Editing a nanobody against nitrogen fixation protein NifHD

The target is nitrogen fixation protein NifHD from Bacillota, possibly a single domain of it: MIEIKAIIRREKVELVKQKLSEQGFAGLTHWHVMGRGKQKGVVIDGFCYDELPKEMIYIVVHDEDKTAVVTTIINMSKTSPKGKAGDGRIFVNHIDEGYTISTQLL

The starting nanobody, numbered sequentially rather than by an antibody scheme: QVQLVESGGGLVQAGDSLRLSCAASGRIFIIRAVAWFRQAPGKEREFVAAIYWYDDKTYYADSVRGRFTISKDNAKNTVNLRMNSLKSEDTAIYYCAAIKLGQSSDIPDPSDYNYWGQGTQVTVSS

In silico complex, binder last:
Amino acid sequence: MIEIKAIIRREKVELVKQKLSEQGFAGLTHWHVMGRGKQKGVVIDGFCYDELPKEMIYIVVHDEDKTAVVTTIINMSKTSPKGKAGDGRIFVNHIDEGYTISTQLL
Amino acid sequence: QVQLVESGGGLVQAGDSLRLSCAASGRIFIIRAVAWFRQAPGKEREFVAAIYWYDDKTYYADSVRGRFTISKDNAKNTVNLRMNSLKSEDTAIYYCAAIKLGQSSDIPDPSDYNYWGQGTQVTVSS
């Protein structure tokens, strides 16, 4: 099993969730985060904000489905055909063990 | 939800080459992998080759490794099987099949495949 952590634009979350659900990946968790990029933040009313609102998506999948899920998240999170800075990042890790509280399945 | 249509079967001589195609249509975004299976008269379906839909990783049965090549044409949503150095033992009905995402599966196990084509006959004469 692998975990996939994607930090994406908040406005893209519903598109990503919908596409993943259509592919049979209904189980995911997401929450609000603030991201700091390598570039300057934004200036609003003379104040500089160096963090931007983003969304974390967390999903656990079979190893064989890694590329399908990563490709889906990339394609749904892009704001242009090739993507743009700030569209997000995806991290993939192997999970040694996982448990479902209601069924105690590993 | 996914339709698979094979083409390219026929009668050939031992040592010849042949190319099979499998056209996928419908909800192809749910596909994990596409495989070719074959069934000779009086035998069970056997795994030939598979390709993963999204990363192009391939698997081959030992009996065809080095002779057969599986590939995918993303523009046409087709999976091709190029069969070189054909032998009489390669005579069979060849089936295209697909596994969907999000399930446990064993690539060589035909019982794990959700969608099947109708098959195309390949006959290799000696």
């Amino acid at each position: 099993m692998i975990e996939i952590k994607a930090i994406i634009r908040r406005e893209k979350v519903e598109l990503v969730k919908q596409k993943l659900s259509e592919q049979g990946f209904a189980g995911l968790t997401h929450w609000h985060v603030m991201g700091r990029g390598k570039q300057k933040g934004v200036v609003i009313d003379g104040f500089c904000y160096d963090e931007l609102p983003k969304e974390m998506i967390y999903i656990v999948v079979h190893d064989e489905d890694k590329t399908a899920v990563v490709t889906t998240i990339i394609n749904m999170s892009k704001t242009s055909p090739k993507g743009k800075a700030g569209d997000g990042r995806i991290f993939v890790n192997h999970i040694d063990e996982g448990y479902t509280i209601s069924t105690q399945l590993l | 939800q996914v339709q698979l249509v094979e083409s390219g079967g026929g009668l050939v001589q031992a040592g010849d080459s042949l190319r099979l195609s499998c056209a996928a249509s419908g909800r192809i975004f749910i596909i994990r992998a596409v495989a070719w299976f074959r069934q000779a008269p009086g035998k069970e379906r056997e795994f030939v080759a598979a390709i993963y839909w999204y990363d192009d990783k391939t698997y081959y049965a030992d009996s065809v490794r080095g002779r057969f090549t599986i590939s995918k044409d993303n523009a046409k949503n087709t999976v091709n099987l190029r069969m070189n150095s054909l032998k009489s033992e390669d005579t069979a009905i060849y089936y295209c099949a697909a596994i969907k995402l999000g399930q446990s599966s064993d690539i060589p196990d035909p019982s794990d495949y959700n969608y099947w084509g109708q098959g195309t006959q390949v006959t290799v004469s000696s």

Every structure and every effect on binding described here is a computational prediction, and none is a measurement.

1. How would you describe the impact on binding of Y54→E, in the nanobody's CDR2? Prediction: Strongly negative, most likely. Y54 hydrogen-bonds to target Q23 and lies against target T67, A68 and T71, whereas the glutamate variant has no reliable modelled placement. A charged carboxylate is probably a poor substitute for a broad ring on this helical surface. The starting design remains the baseline.

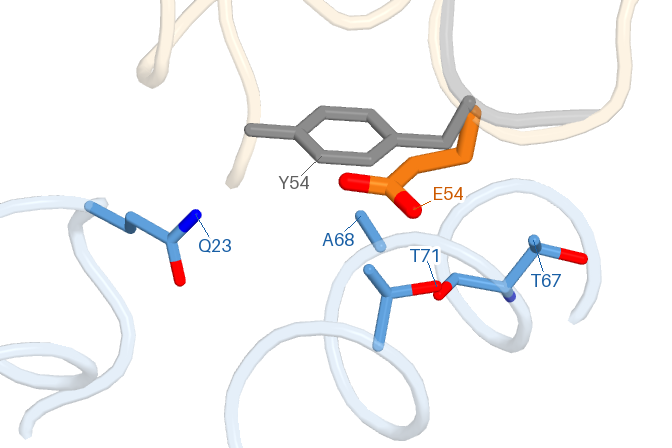
Y54→E overlaid on the baseline pose near target Q23, T67, A68 and T71, with the old side chain gray, the new one orange and target residues blue. Each close-up shows one of several predicted models, with close polar atoms joined by dashes; the text follows the consensus of the predictions, so the two can differ.

2. How is the thermodynamic favourability of binding affected by R27→F and R32→K, both in CDR1? Prediction: It is essentially unaffected. R27 hydrogen-bonds to the backbone of target E22, while F27 finds no lasting partner, so that bond appears dispensable. K32 keeps arginine's contact with target E64 and its salt bridge to target D65, and also forms a bridge to E64. Neither edit is kept.

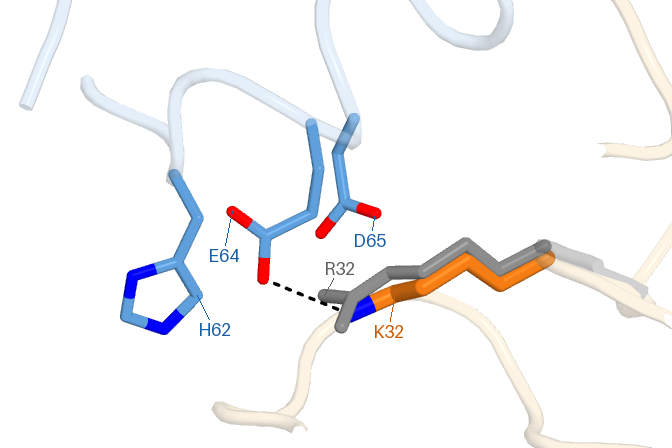
R32→K beside target H62, E64 and D65.

3. Could you tell me whether the D109→N variant, edited in CDR3, loses or gains affinity relative to the baseline? Prediction: Neither gain nor loss. Neither side chain steadily touches the target. Binder F29 loses side-chain contact with target K19 and Q23, and binder Y54 with target T71, at no apparent cost. The baseline stands.

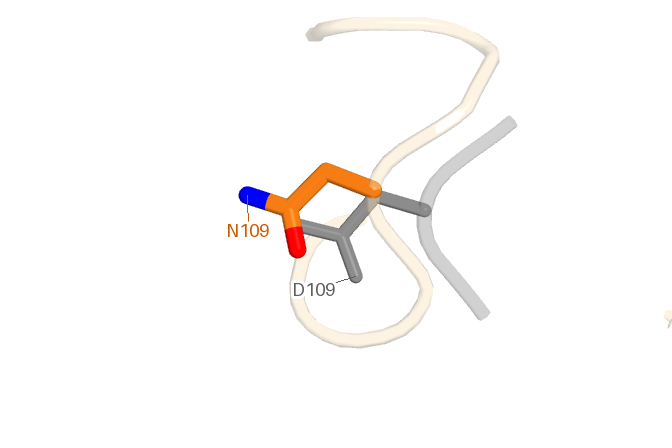
D109→N, with no target residue near enough to draw.

4. What impact would you expect from L101→S, in CDR3? Prediction: Strongly negative, most likely. L101 nestles among target Q23, F25, D65 and A68, and with serine the complex cannot be modelled with confidence. A small polar group presumably leaves this partly hydrophobic patch unfilled. Leucine stays.

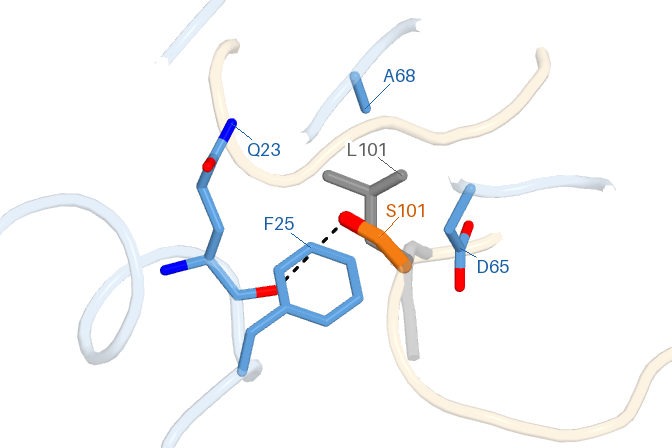
L101→S among target Q23, F25, D65 and A68.

5. What happens to the favourability of binding with R32→Y in CDR1 and G102→H in CDR3? Prediction: It goes down sharply. In the baseline both positions hold target D65, R32 by a salt bridge and G102 by a backbone hydrogen bond. The variant has no dependable bound arrangement. Lost charge or added bulk could be responsible, but this pair cannot separate them. Both edits are dropped.

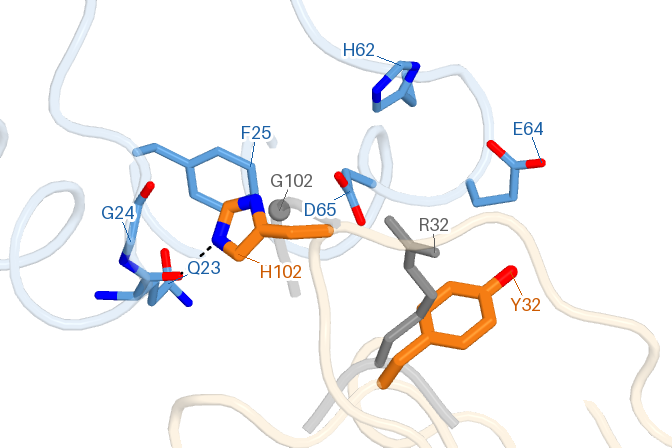
R32→Y and G102→H with target Q23, G24, F25, H62, E64 and D65.

6. Does R32→K on its own lose or gain affinity? Prediction: Neither gain nor loss. Like arginine, lysine rests against target E64 and pairs with target D65, and it adds a salt bridge to E64. This acidic spot seems to accept either long, positive side chain. The baseline keeps R32.

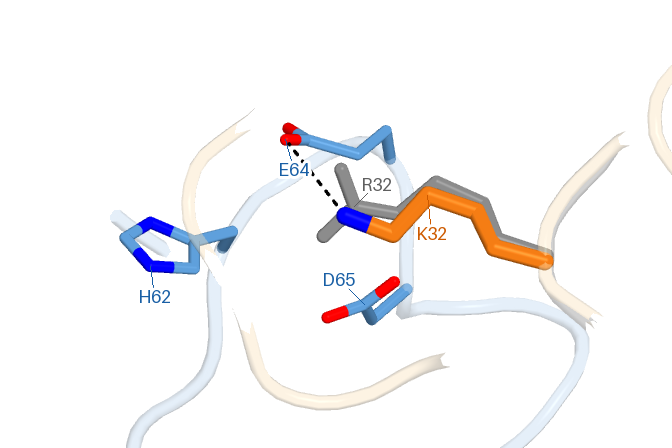
R32→K next to target H62, E64 and D65.

7. How would you describe the impact of D55→S, in CDR2? Prediction: Positive, most likely. Serine still touches target T67 but gives up aspartate's hydrogen bond to it, while binder F29 and Y54 lose contact with target K19 and T71, respectively. These losses do not explain a gain. Removing a negative charge near the acidic target stretch around E64 may relieve repulsion. This variant becomes the baseline.

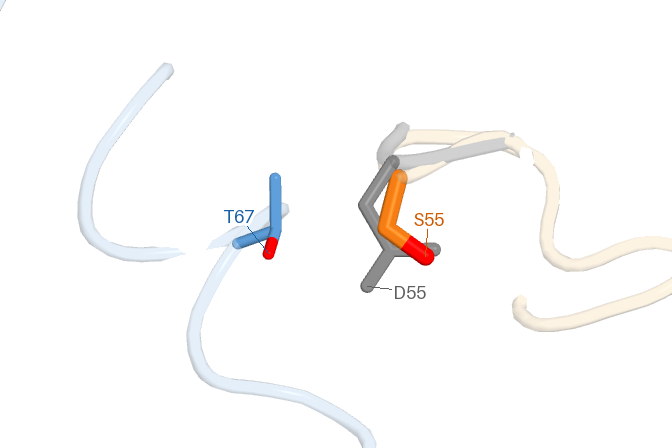
D55→S beside target T67.

8. How is the favourability of binding affected by P108→S with D109→N, in CDR3? Prediction: It goes up. Neither position engages the target consistently, before or after, so the contacts offer no explanation. Replacing proline might let the loop settle differently, but although D109→N alone is neutral on the earlier baseline, no variant isolates P108→S. Both edits join the baseline.

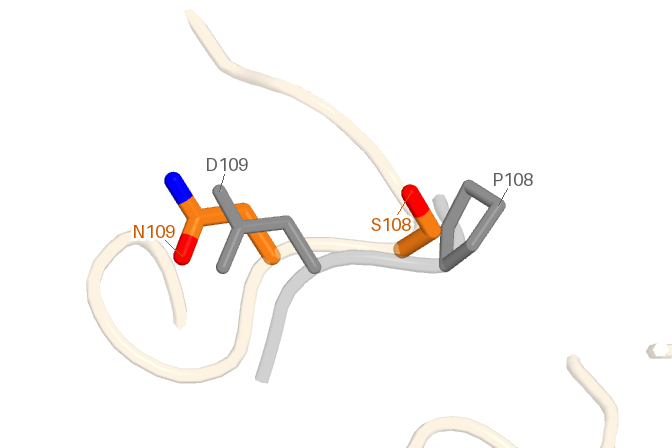
P108→S and D109→N, with no target residue within drawing range.

9. Would you say the S104→T variant, edited in CDR3, loses or gains affinity? Prediction: Neither gain nor loss. The backbone of S104 hydrogen-bonds to target H62, whereas the branched threonine only grazes that residue. The bond probably contributes little, and serine stays.

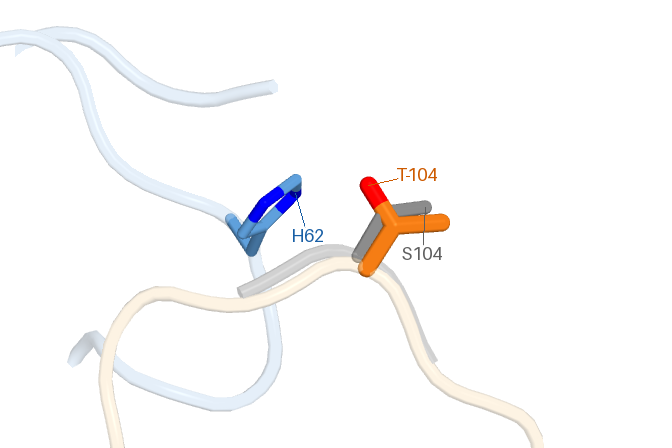
S104→T beside target H62.

10. What impact does G102→S have on binding? Prediction: Negligible, most likely. Serine preserves glycine's backbone hydrogen bond to target D65, adds one to the backbone of target G24, and leans on target G24 and F25. Binder Y54 also regains target T71. The cost of taking polar groups out of water may offset these additions. The edit is not kept.

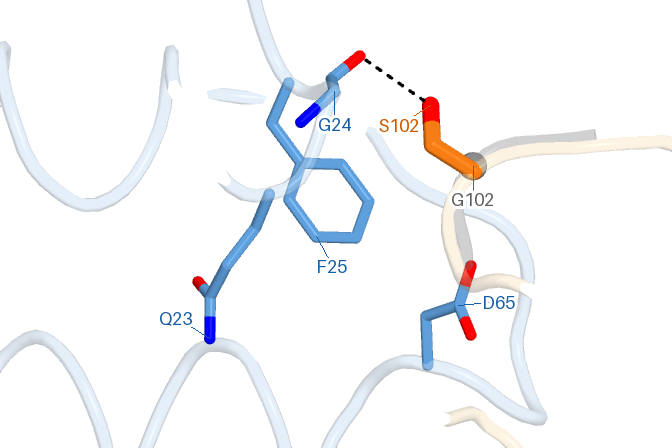
G102→S with target Q23, G24, F25 and D65.

11. How does the favourability of binding respond to G102→N? Prediction: It goes up. Asparagine also keeps the backbone bond to target D65, bonds to the backbone of target G24 and touches target F25. In addition, binder F29 and I30 now settle against target Q23. Since the local contacts resemble serine's, the advantage is only partly explained: the longer amide may fit this target loop in a way that seats CDR1 better. N102 enters the baseline.

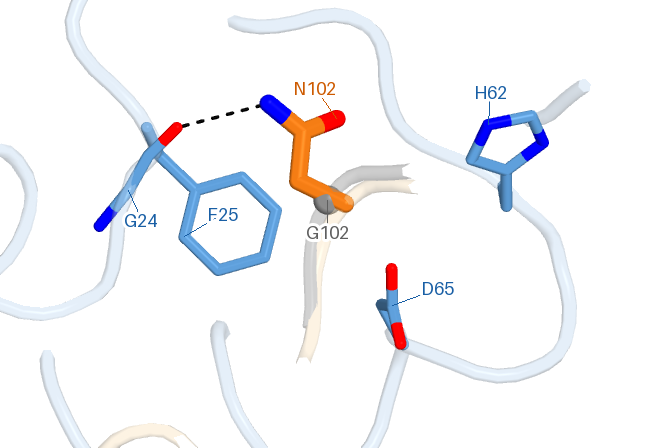
G102→N with target G24, F25, H62 and D65.

12. Could you tell me whether the R32→E variant loses or gains affinity? Prediction: It loses a great deal. In the current baseline, R32 forms salt bridges with both target E64 and D65. With glutamate, no convincing complex emerges, plausibly because a negative charge now faces those carboxylates. The edit is discarded.

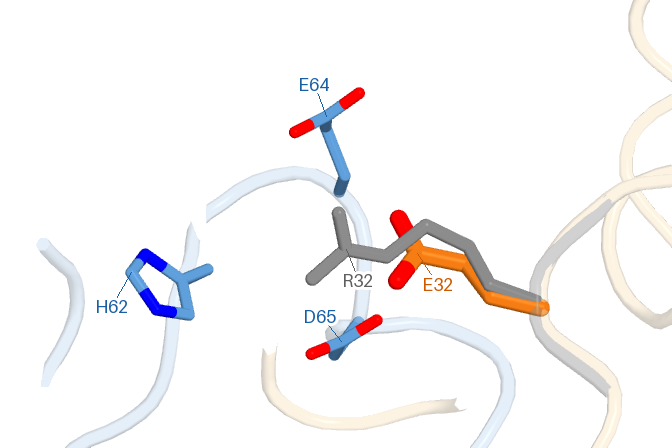
R32→E overlaid on the baseline pose near target H62, E64 and D65.

13. How would you describe the combined impact of R32→I and Y54→D? Prediction: Strongly negative, most likely. Isoleucine cannot make arginine's salt bridges to target E64 and D65, and aspartate lacks the ring that covers target T67 and A68 and carries a hydroxyl to target Q23. The variant cannot be placed reliably, and either edit might be enough to cause that. Neither is kept.

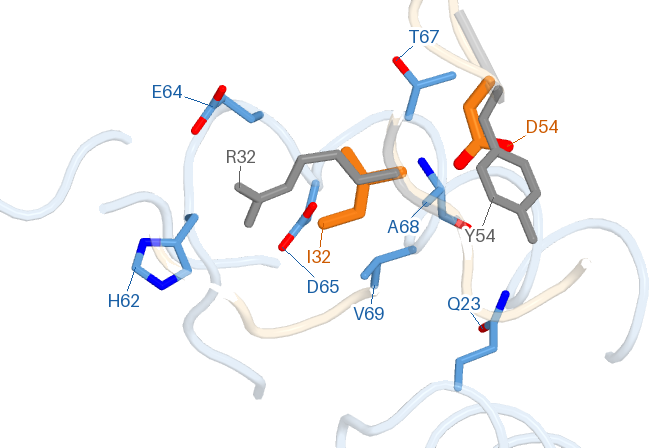
R32→I and Y54→D overlaid on the baseline pose near target Q23, H62, E64, D65, T67, A68 and V69.

14. What happens to the favourability of binding with F29→Y in CDR1 and S105→I in CDR3? Prediction: It goes down sharply. Y29 keeps the contact with target E22 and the backbone bond to target Q23, but trades packing against Q23 for target K19. I105 presses on target E64, which serine only brushes. Binder Y54 gains target T71, while binder I30 loses target Q23 and binder R32 loses its bridge to target E64. Disturbing that bridge may matter, but neither edit can be singled out. The baseline stands.

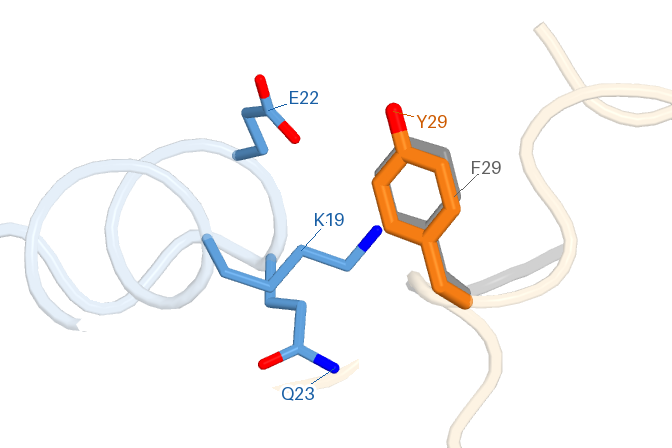
F29→Y beside target K19, E22 and Q23.

15. Does the S55→E variant lose or gain affinity relative to the baseline? Prediction: It loses affinity. Glutamate touches target T67 as serine does, and binder N102 gains contact with target G24, but binder R32 loses its bridge to target E64. Serine outperforms both aspartate and glutamate here, which suggests that negative charge is unwelcome near this acidic surface. S55 stays.

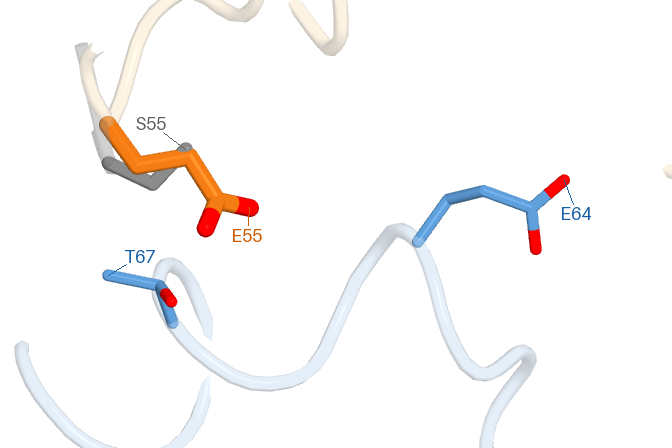
S55→E with target E64 and T67.

16. What impact would you expect from R32→G? Prediction: Strongly negative, most likely. Glycine removes the side chain that pairs with target E64 and D65, and the modelled placement becomes uncertain. Since glycine adds neither bulk nor negative charge, losing the attraction may be enough, though a looser loop could contribute. Arginine is retained.

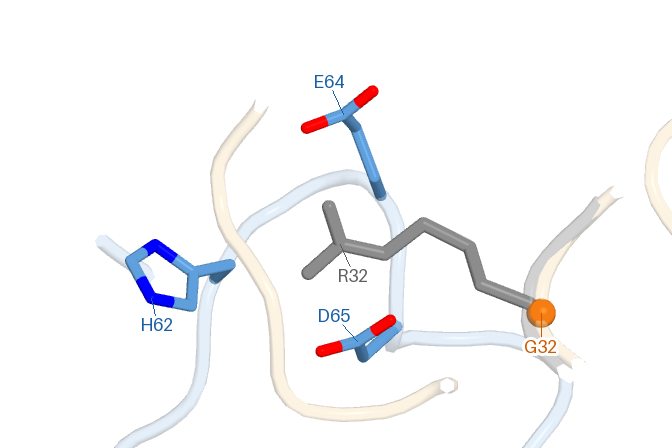
R32→G overlaid on the baseline pose near target H62, E64 and D65.

17. How is the favourability of binding affected by R32→Y alone? Prediction: It goes down sharply. Tyrosine offers size and a hydroxyl but cannot reproduce the salt bridges to target E64 and D65, and no trustworthy bound arrangement is found. Of the replacements tried here, only lysine holds level, pointing to positive charge as the requirement. The baseline is unchanged.

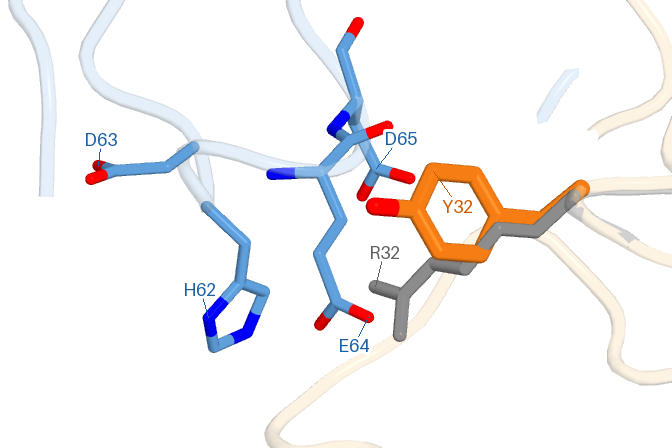
R32→Y overlaid on the baseline pose near target H62, D63, E64 and D65.

The best design overall carries D55→S, G102→N, P108→S and D109→N: QVQLVESGGGLVQAGDSLRLSCAASGRIFIIRAVAWFRQAPGKEREFVAAIYWYSDKTYYADSVRGRFTISKDNAKNTVNLRMNSLKSEDTAIYYCAAIKLNQSSDISNPSDYNYWGQGTQVTVSS

It is predicted to bind far better than the starting nanobody, with moderate confidence in the modelled interface.

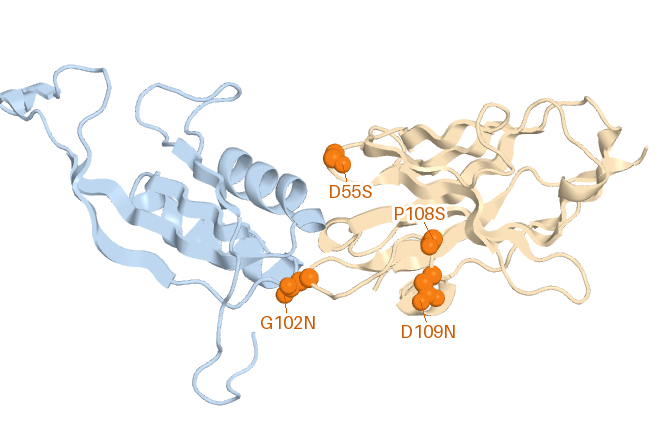
The final complex, with the target pale blue, the binder pale orange and side chains that differ from the start as orange spheres.

So what does this target want from a binder? The predictions favor a long, positive side chain at binder position 32 facing target E64 and D65, an aromatic Y54 spanning target Q23, T67 and A68, and a hydrophobic L101 against target F25 and A68. Around these anchors they favor a small, neutral serine at 55 and an asparagine at 102 that reaches the backbone of target G24. Binder F29 and I30 add contact with target Q23, and binder Y52 with target E64, while binder S108 and N109 appear to help as a pair without steady contact.

The predictions argue against removing the positive charge at 32, placing acids at 54 or 55, shrinking L101 to a polar residue, or combining F29→Y with S105→I. They also caution against judging an edit by added contacts alone, since matching the target's charge can matter more than a hydrogen bond.